# Side-chain changes in an antibody Fv against ribosomal protein L37AE/L43A

The target is ribosomal protein L37AE/L43A from Hyphomicrobiales.

Target sequence, possibly a single domain: MNADDTITCPRCRQGLVIPVKVKRTGEVIYLCEECEAVWFSPDTIDYATFNYFNLYMERLGLPDSWAELERIQR

Starting Fv, numbered sequentially along each chain: VH: EVQLVESGGGLVQPGGSLRLSCAASGFNMIYIIIHWVRQAPGKGLEWIGEIDPYNSFPNVHEKFKDRFTISVDKAKNSAYLQMNSLRAEDTAVYYCTRFDLEQGIPPPFDVWGQGTLVTVSS VL: DIQLTQSPSSLSASVGDRVTITCRASESVSVGGLNLLQWYQQKPGKAPKLLIYAASNLQSGVPSRFSGSGSGTDFTLTISSLQPEDFATYYCQQIYYPLTFGQGTKLEIK

Here is the predicted structure of the unmutated complex.
Amino acid sequence: MNADDTITCPRCRQGLVIPVKVKRTGEVIYLCEECEAVWFSPDTIDYATFNYFNLYMERLGLPDSWAELERIQR
Amino acid sequence: EVQLVESGGGLVQPGGSLRLSCAASGFNMIYIIIHWVRQAPGKGLEWIGEIDPYNSFPNVHEKFKDRFTISVDKAKNSAYLQMNSLRAEDTAVYYCTRFDLEQGIPPPFDVWGQGTLVTVSS
Amino acid sequence: DIQLTQSPSSLSASVGDRVTITCRASESVSVGGLNLLQWYQQKPGKAPKLLIYAASNLQSGVPSRFSGSGSGTDFTLTISSLQPEDFATYYCQQIYYPLTFGQGTKLEIK
Repeated sequence: MNADDTITCPRCRQGLVIPVKVKRTGEVIYLCEECEAVWFSPDTIDYATFNYFNLYMERLGLPDSWAELERIQR
Repeated sequence: EVQLVESGGGLVQPGGSLRLSCAASGFNMIYIIIHWVRQAPGKGLEWIGEIDPYNSFPNVHEKFKDRFTISVDKAKNSAYLQMNSLRAEDTAVYYCTRFDLEQGIPPPFDVWGQGTLVTVSS
Repeated sequence: DIQLTQSPSSLSASVGDRVTITCRASESVSVGGLNLLQWYQQKPGKAPKLLIYAASNLQSGVPSRFSGSGSGTDFTLTISSLQPEDFATYYCQQIYYPLTFGQGTKLEIK
């Protein structure tokens, strides 16, 4: 998924799914700006193939906060 | 023990309304998505919609969205199916089931309630 | 909506037989190498029971005589040696939006 590819969130159908990096782990994730559905590969972004940001961050022992994230591209 | 229990079914006249409940036990609903599925007598399974307690956002199939709404009460660990303007073709057993986001991707319907019968008849 | 068509719609078989049920989708139900296709067993008066998820993964507690295969649009459920408790209706299901089920396959034991 390149920087110019924008995907309407297949989960909420309102937000955009954007690539972000988790600062502490360096992992790139694909996160909806509106509903916070998260995907772990651009190839798998679809309605039922998601998890949620808060659950993912909890499993990492990290705060459920966008301050933990770095946008990869503008 | 993980369990889903439906209730609220019964006999109703055409044009009437019913509210079905899906009570969850043995897990916290915030990490699951509750789905409603129905089955008319002698027929197959039909998906109605779902609700996501994480953001309280329902997704209801276009076929039903003018008449059916789905909601959740996180404090009661329960989801609801409100059915309005009922028709004879809505006669079915109504099941609730779940996606468990802690189980993985893709989440199957691993737990189902026993179903509650709705009969729409004059 | 993605239509799922099962074949056959019904069959009779004997204990010990190998049974194969197919599910064909009107469009691919695969995304990023994942097959979004499940199989359920339903006995009369009971809720469906999950057998196979993601086309080929056996659900915990399901006997190993059940297996699933396929990708894209063509999927198969196999029972390698039919047992008396396997009489039921079997449904495939896909989870692209909106979710749909196949019409069902009724398996009767002779």

All structures and outcomes here come from computed models of the complex and assessments of their interfaces, not from measurement.

1. Heavy E50Q + N59Y ranks lower than the starting design, which remains the reference. In the reference, heavy E50 forms a salt bridge with target R11 and a hydrogen bond to target Y47, against which heavy N59 also packs. The variant cannot be placed reliably on the target. Losing the charge could be responsible, as could crowding by the new tyrosine.

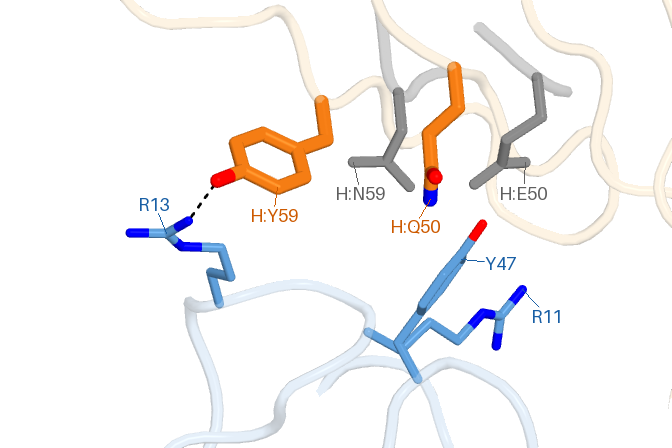
Heavy E50Q + N59Y near target R11, R13 and Y47, with old side chains gray, new ones orange and target residues blue. These views use one predicted model apiece and draw its polar contacts as dashes; the text goes by what most predictions agree on, which may be fewer bonds.

2. With heavy Y31F + I33Q, predicted binding is weaker. Heavy Y31 rests on target L55 and hydrogen-bonds to target E58, while heavy I33 lies against target F50. Phenylalanine lacks the hydroxyl for that bond, and glutamine makes a hydrophobic contact polar. Either may matter, but the variant's binding geometry is uncertain.

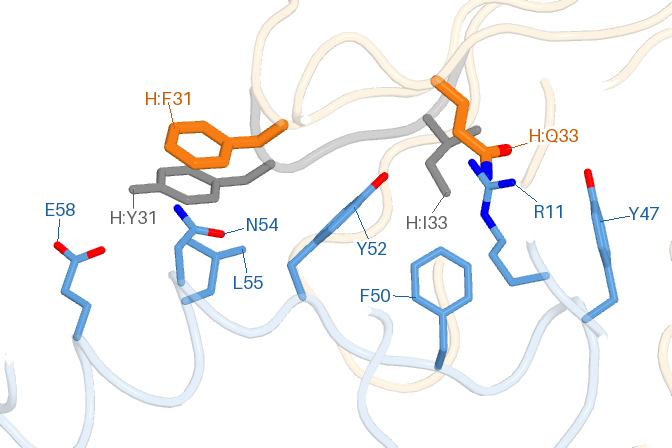
Heavy Y31F + I33Q, with target residues including F50, L55 and E58.

3. Heavy E50L + N55V scores below the reference and yields no dependable model of the complex. Heavy N55 only grazes target C35 and Y52, so suspicion falls more on heavy position 50, where leucine can neither pair with target R11 nor hydrogen-bond to target Y47.

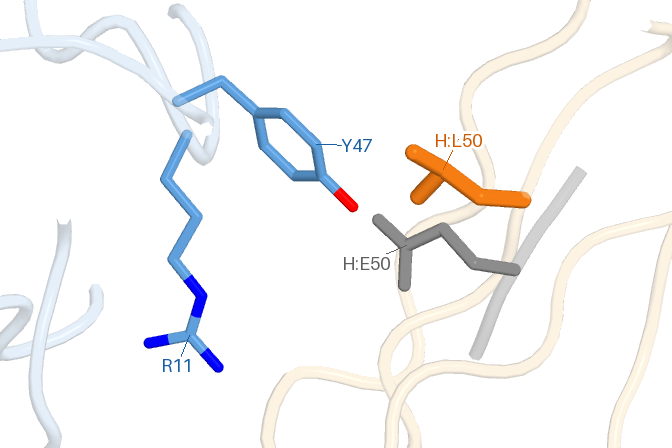
Heavy E50L beside target R11 and Y47.

4. Heavy E50L + L101S + I105L is predicted to be deleterious. It again removes the glutamate, and it also alters CDR-H3, where heavy L101 meets target F50 and Y52 and heavy I105 meets target T49 and F50. The new contacts are unresolved. A recurring penalty suggests that heavy E50 matters, although it has not been changed alone.

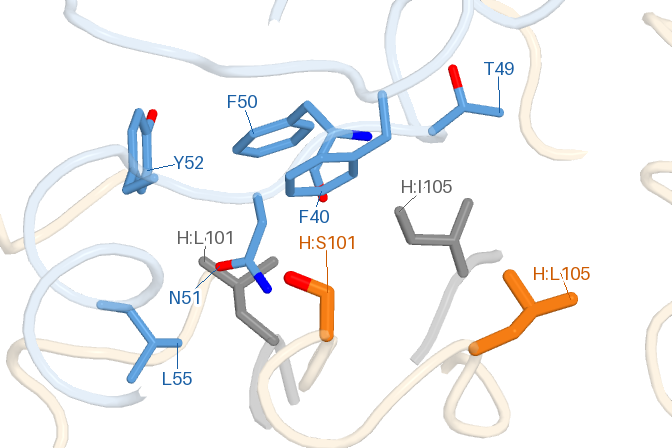
Heavy L101S + I105L laid onto the reference pose, near target T49, F50 and Y52.

5. Predicted binding is stronger with heavy F99W + I105V, which becomes the reference. Whereas heavy F99 scarcely reaches target A48, tryptophan packs against both target Y47 and A48. The smaller heavy V105 keeps target T49 but gives up target F50. The broader indole ring plausibly fills the space better, though the valine may share the credit.

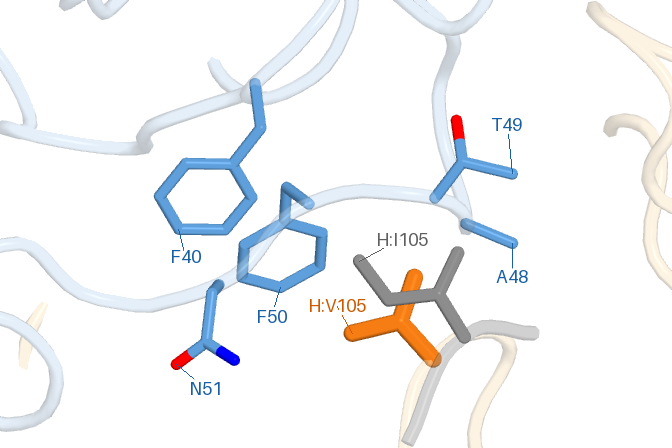
Heavy I105V, with target residues including A48, T49 and F50.

6. Heavy D52T + light G32N is predicted to be neutral and is not kept. Threonine preserves the aspartate's hydrogen bond and packing with target Y52, and replaces its salt bridge to target R11 with a hydrogen bond. Light N32 trades the glycine's backbone hydrogen bond with target D43 for packing on target T44, and heavy F57 gains contact with target E34. These exchanges appear to balance.

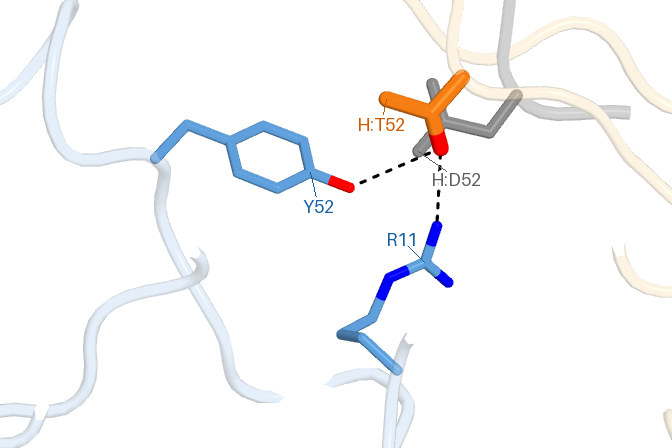
Heavy D52T beside target R11 and Y52.

7. Heavy D52I + L101I ranks lower, with no trustworthy placement on the target. Isoleucine is branched like threonine, but its side chain cannot hydrogen-bond to target R11 or Y52, which suggests that heavy position 52 needs polarity. Altered branching at heavy position 101 could also disturb the fit against target F50 and Y52.

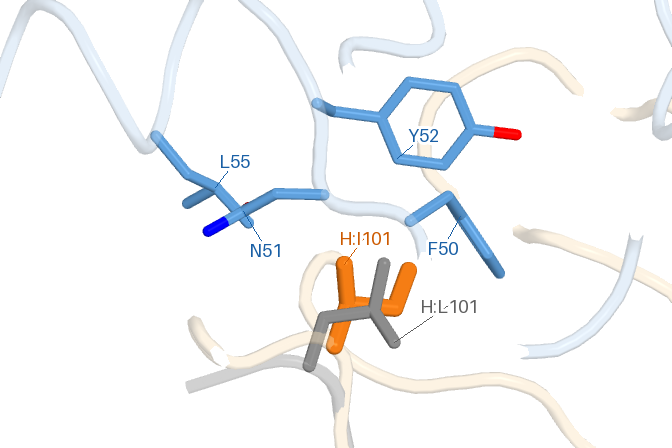
Heavy L101I near target F50, N51, Y52 and L55.

8. Heavy E50D + light G32N scores far below the reference. Its contacts cannot be assigned, but light G32N was tolerated in variant 6, making heavy E50D the likelier cause. Aspartate keeps the charge on a shorter side chain, so engaging target R11 and Y47 may require the reach of glutamate as well.

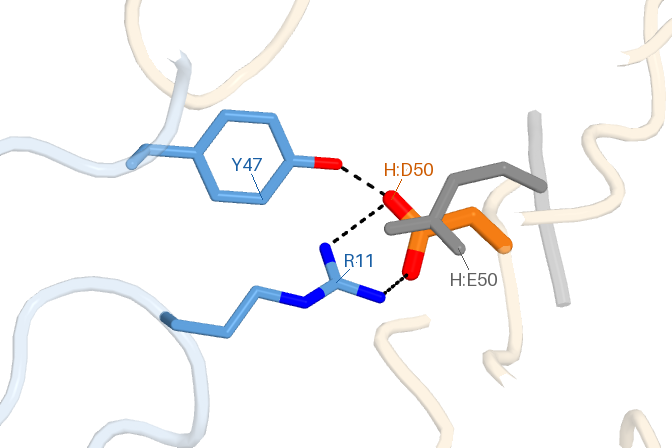
Heavy E50D beside target R11 and Y47.

9. For heavy Y31K + heavy W99L + light Y97F, predicted binding is weaker. The heavy changes remove aromatic rings that lie against target L55 and against target Y47 and A48, respectively, whereas the light change preserves a ring that meets target Y47. The heavy changes therefore seem more disruptive, although the model is too uncertain to show this.

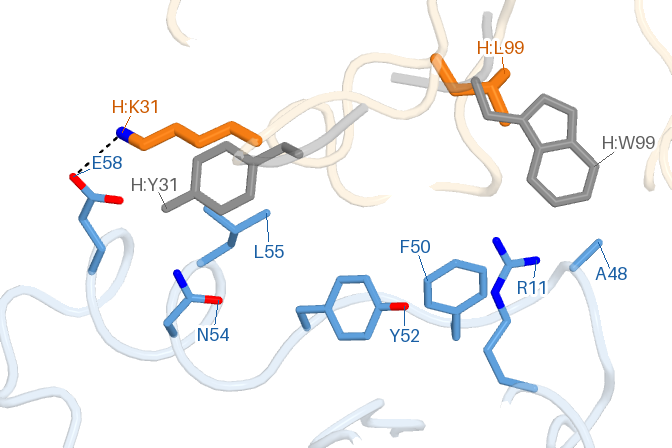
Heavy Y31K + W99L, with target residues including A48, L55 and E58.

10. Heavy L101S + light L36S is predicted to be strongly deleterious, and no convincing complex emerges. In the reference, heavy L101 covers target F50 and Y52, and light L36 touches target T49. Replacing both with small polar residues may strip too much hydrophobic surface from around this loop, but their separate effects are unknown.

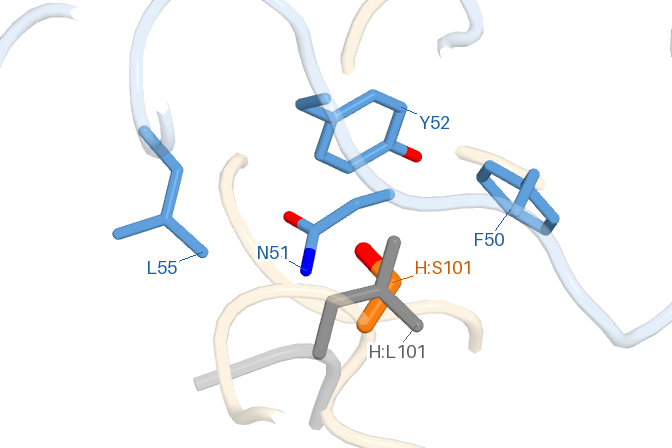
Heavy L101S laid onto the reference pose, near target F50, N51, Y52 and L55.

11. Heavy Q103L + light I95L + light Y97F ranks higher, and all three changes are carried forward. Light F97 keeps the tyrosine's packing on target Y47 and adds target R13. Light L95 contacts target A48 just as isoleucine did, and neither residue at heavy position 103 engages the target consistently. The phenylalanine offers the most visible explanation, but its contribution is not isolated.

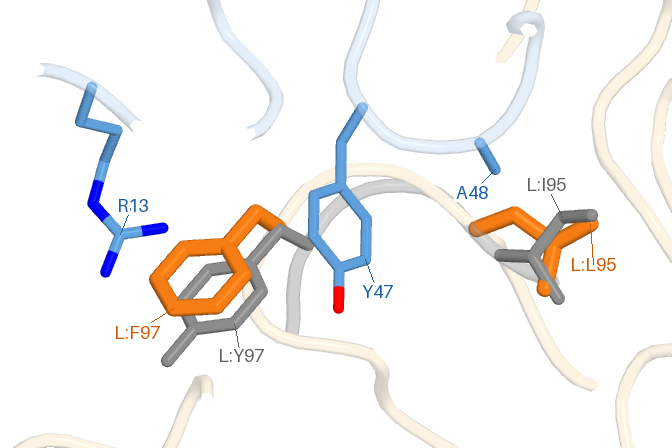
Light I95L + Y97F near target R13, Y47 and A48.

12. Predicted binding is much weaker with heavy D52L + light G32I. In the current reference, heavy D52 packs against and hydrogen-bonds to target Y52, and light G32 bonds backbone to backbone with target D43. The variant has no well-defined orientation. As in variant 7, a nonpolar heavy residue 52 may be costly, and bulky isoleucine could also distort the glycine's loop.

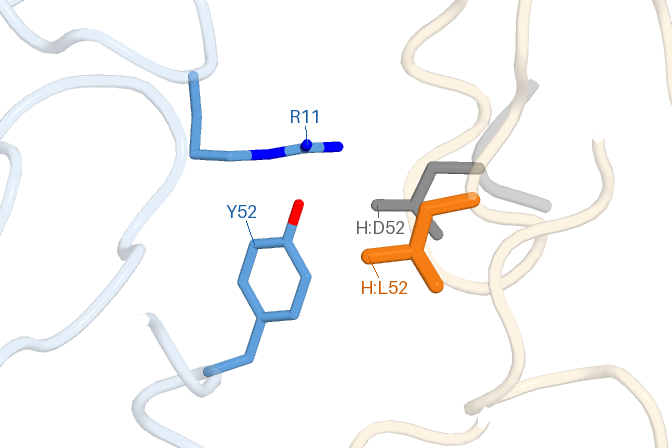
Heavy D52L beside target R11 and Y52.

13. Heavy F57L + light Y96R scores above the reference and replaces it. Light Y96 simply packs against target D46, whereas arginine forms a salt bridge with it. Heavy L57 loses the phenylalanine's packing on target C12 and C35, and only brushes target C12 and Q14. Heavy N55 also loses a hydrogen bond to the target C35 backbone, and light L95 its contact with target A48. The new charge pair may outweigh these losses.

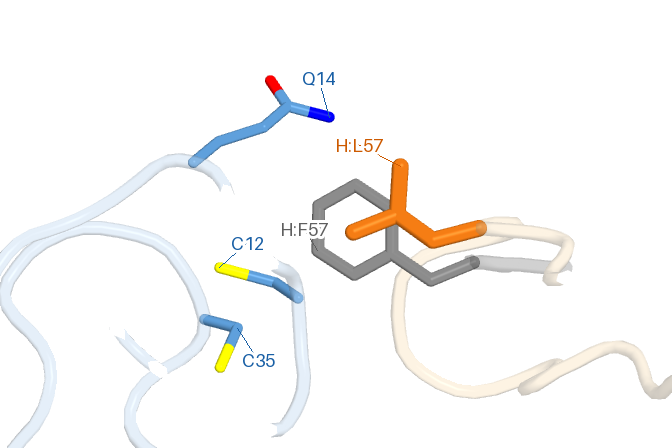
Heavy F57L near target C12, Q14 and C35.

14. Heavy Y54F + heavy L101S + light L34F ranks about level with the reference and is set aside. Heavy F54 retains target Y52 and adds target N54, while heavy S101 still touches target F50 and Y52. Light F34 loses the leucine's marginal contact with target T49, and light L36 also disengages from that residue. Serine is thus tolerable at heavy position 101 here, suggesting that the penalty in variant 10 involves light L36S or the combination.

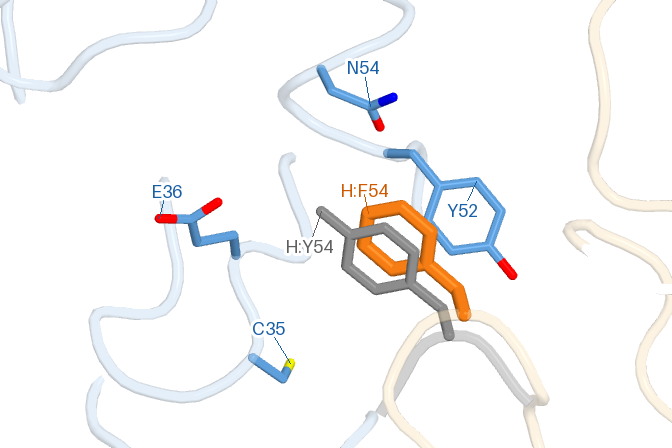
Heavy Y54F near target C35, E36, Y52 and N54.

15. Heavy P108Y + light L34Y is predicted to be beneficial and is retained. Light Y34 packs against target T44 and T49, where leucine only skimmed the latter. Heavy position 108 makes no persistent target contact before or after, yet heavy P107 and light L95 now meet target A48. Both direct packing and an indirect adjustment of CDR-H3 could contribute.

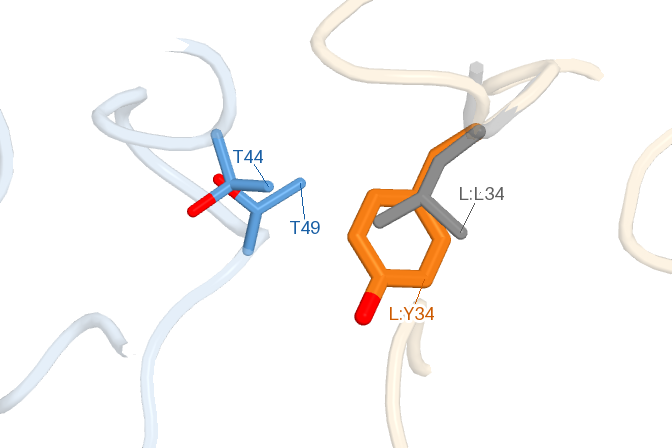
Light L34Y beside target T44 and T49.

Variant 15 is the best design overall, ranking far higher than the start, with a confidently predicted interface. It carries heavy F57L + F99W + Q103L + I105V + P108Y and light L34Y + I95L + Y96R + Y97F.

Final Fv: VH: EVQLVESGGGLVQPGGSLRLSCAASGFNMIYIIIHWVRQAPGKGLEWIGEIDPYNSLPNVHEKFKDRFTISVDKAKNSAYLQMNSLRAEDTAVYYCTRWDLELGVPPYFDVWGQGTLVTVSS VL: DIQLTQSPSSLSASVGDRVTITCRASESVSVGGYNLLQWYQQKPGKAPKLLIYAASNLQSGVPSRFSGSGSGTDFTLTISSLQPEDFATYYCQQLRFPLTFGQGTKLEIK

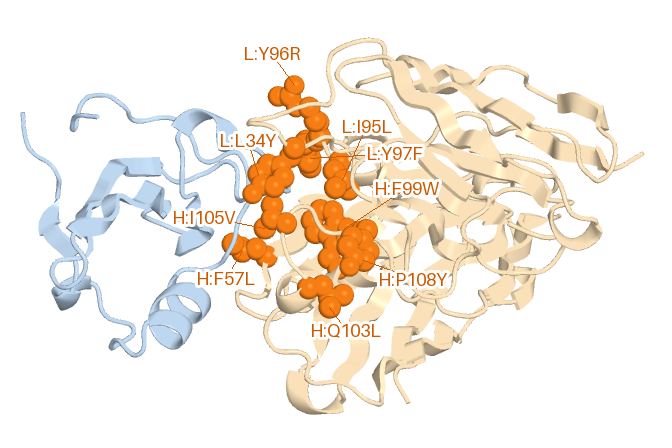
The final complex, with the target pale blue, the binder pale orange and side chains that differ from the start as orange spheres.

Against this target, the predictions favor matched polar groups around a well-packed loop, although every preference is inferred from combined changes. Target R11 is best served by glutamate at heavy position 50 and a small hydrogen-bonding residue, aspartate or threonine, at heavy position 52. Target D46 suits arginine at light position 96.

For packing, the predictions favor heavy W99 and light F97 around target Y47, light Y34 over target T44 and T49, and heavy Y31 against the helix bearing target N54, L55 and E58. Aliphatic heavy L101 and V105 and light L36 and L95 complete the cover of target A48, T49, F50 and Y52. The models disfavor shortening or neutralizing heavy E50, making heavy position 52 hydrophobic, removing the rings at heavy positions 31 and 99 together, and reducing both heavy L101 and light L36 to serine.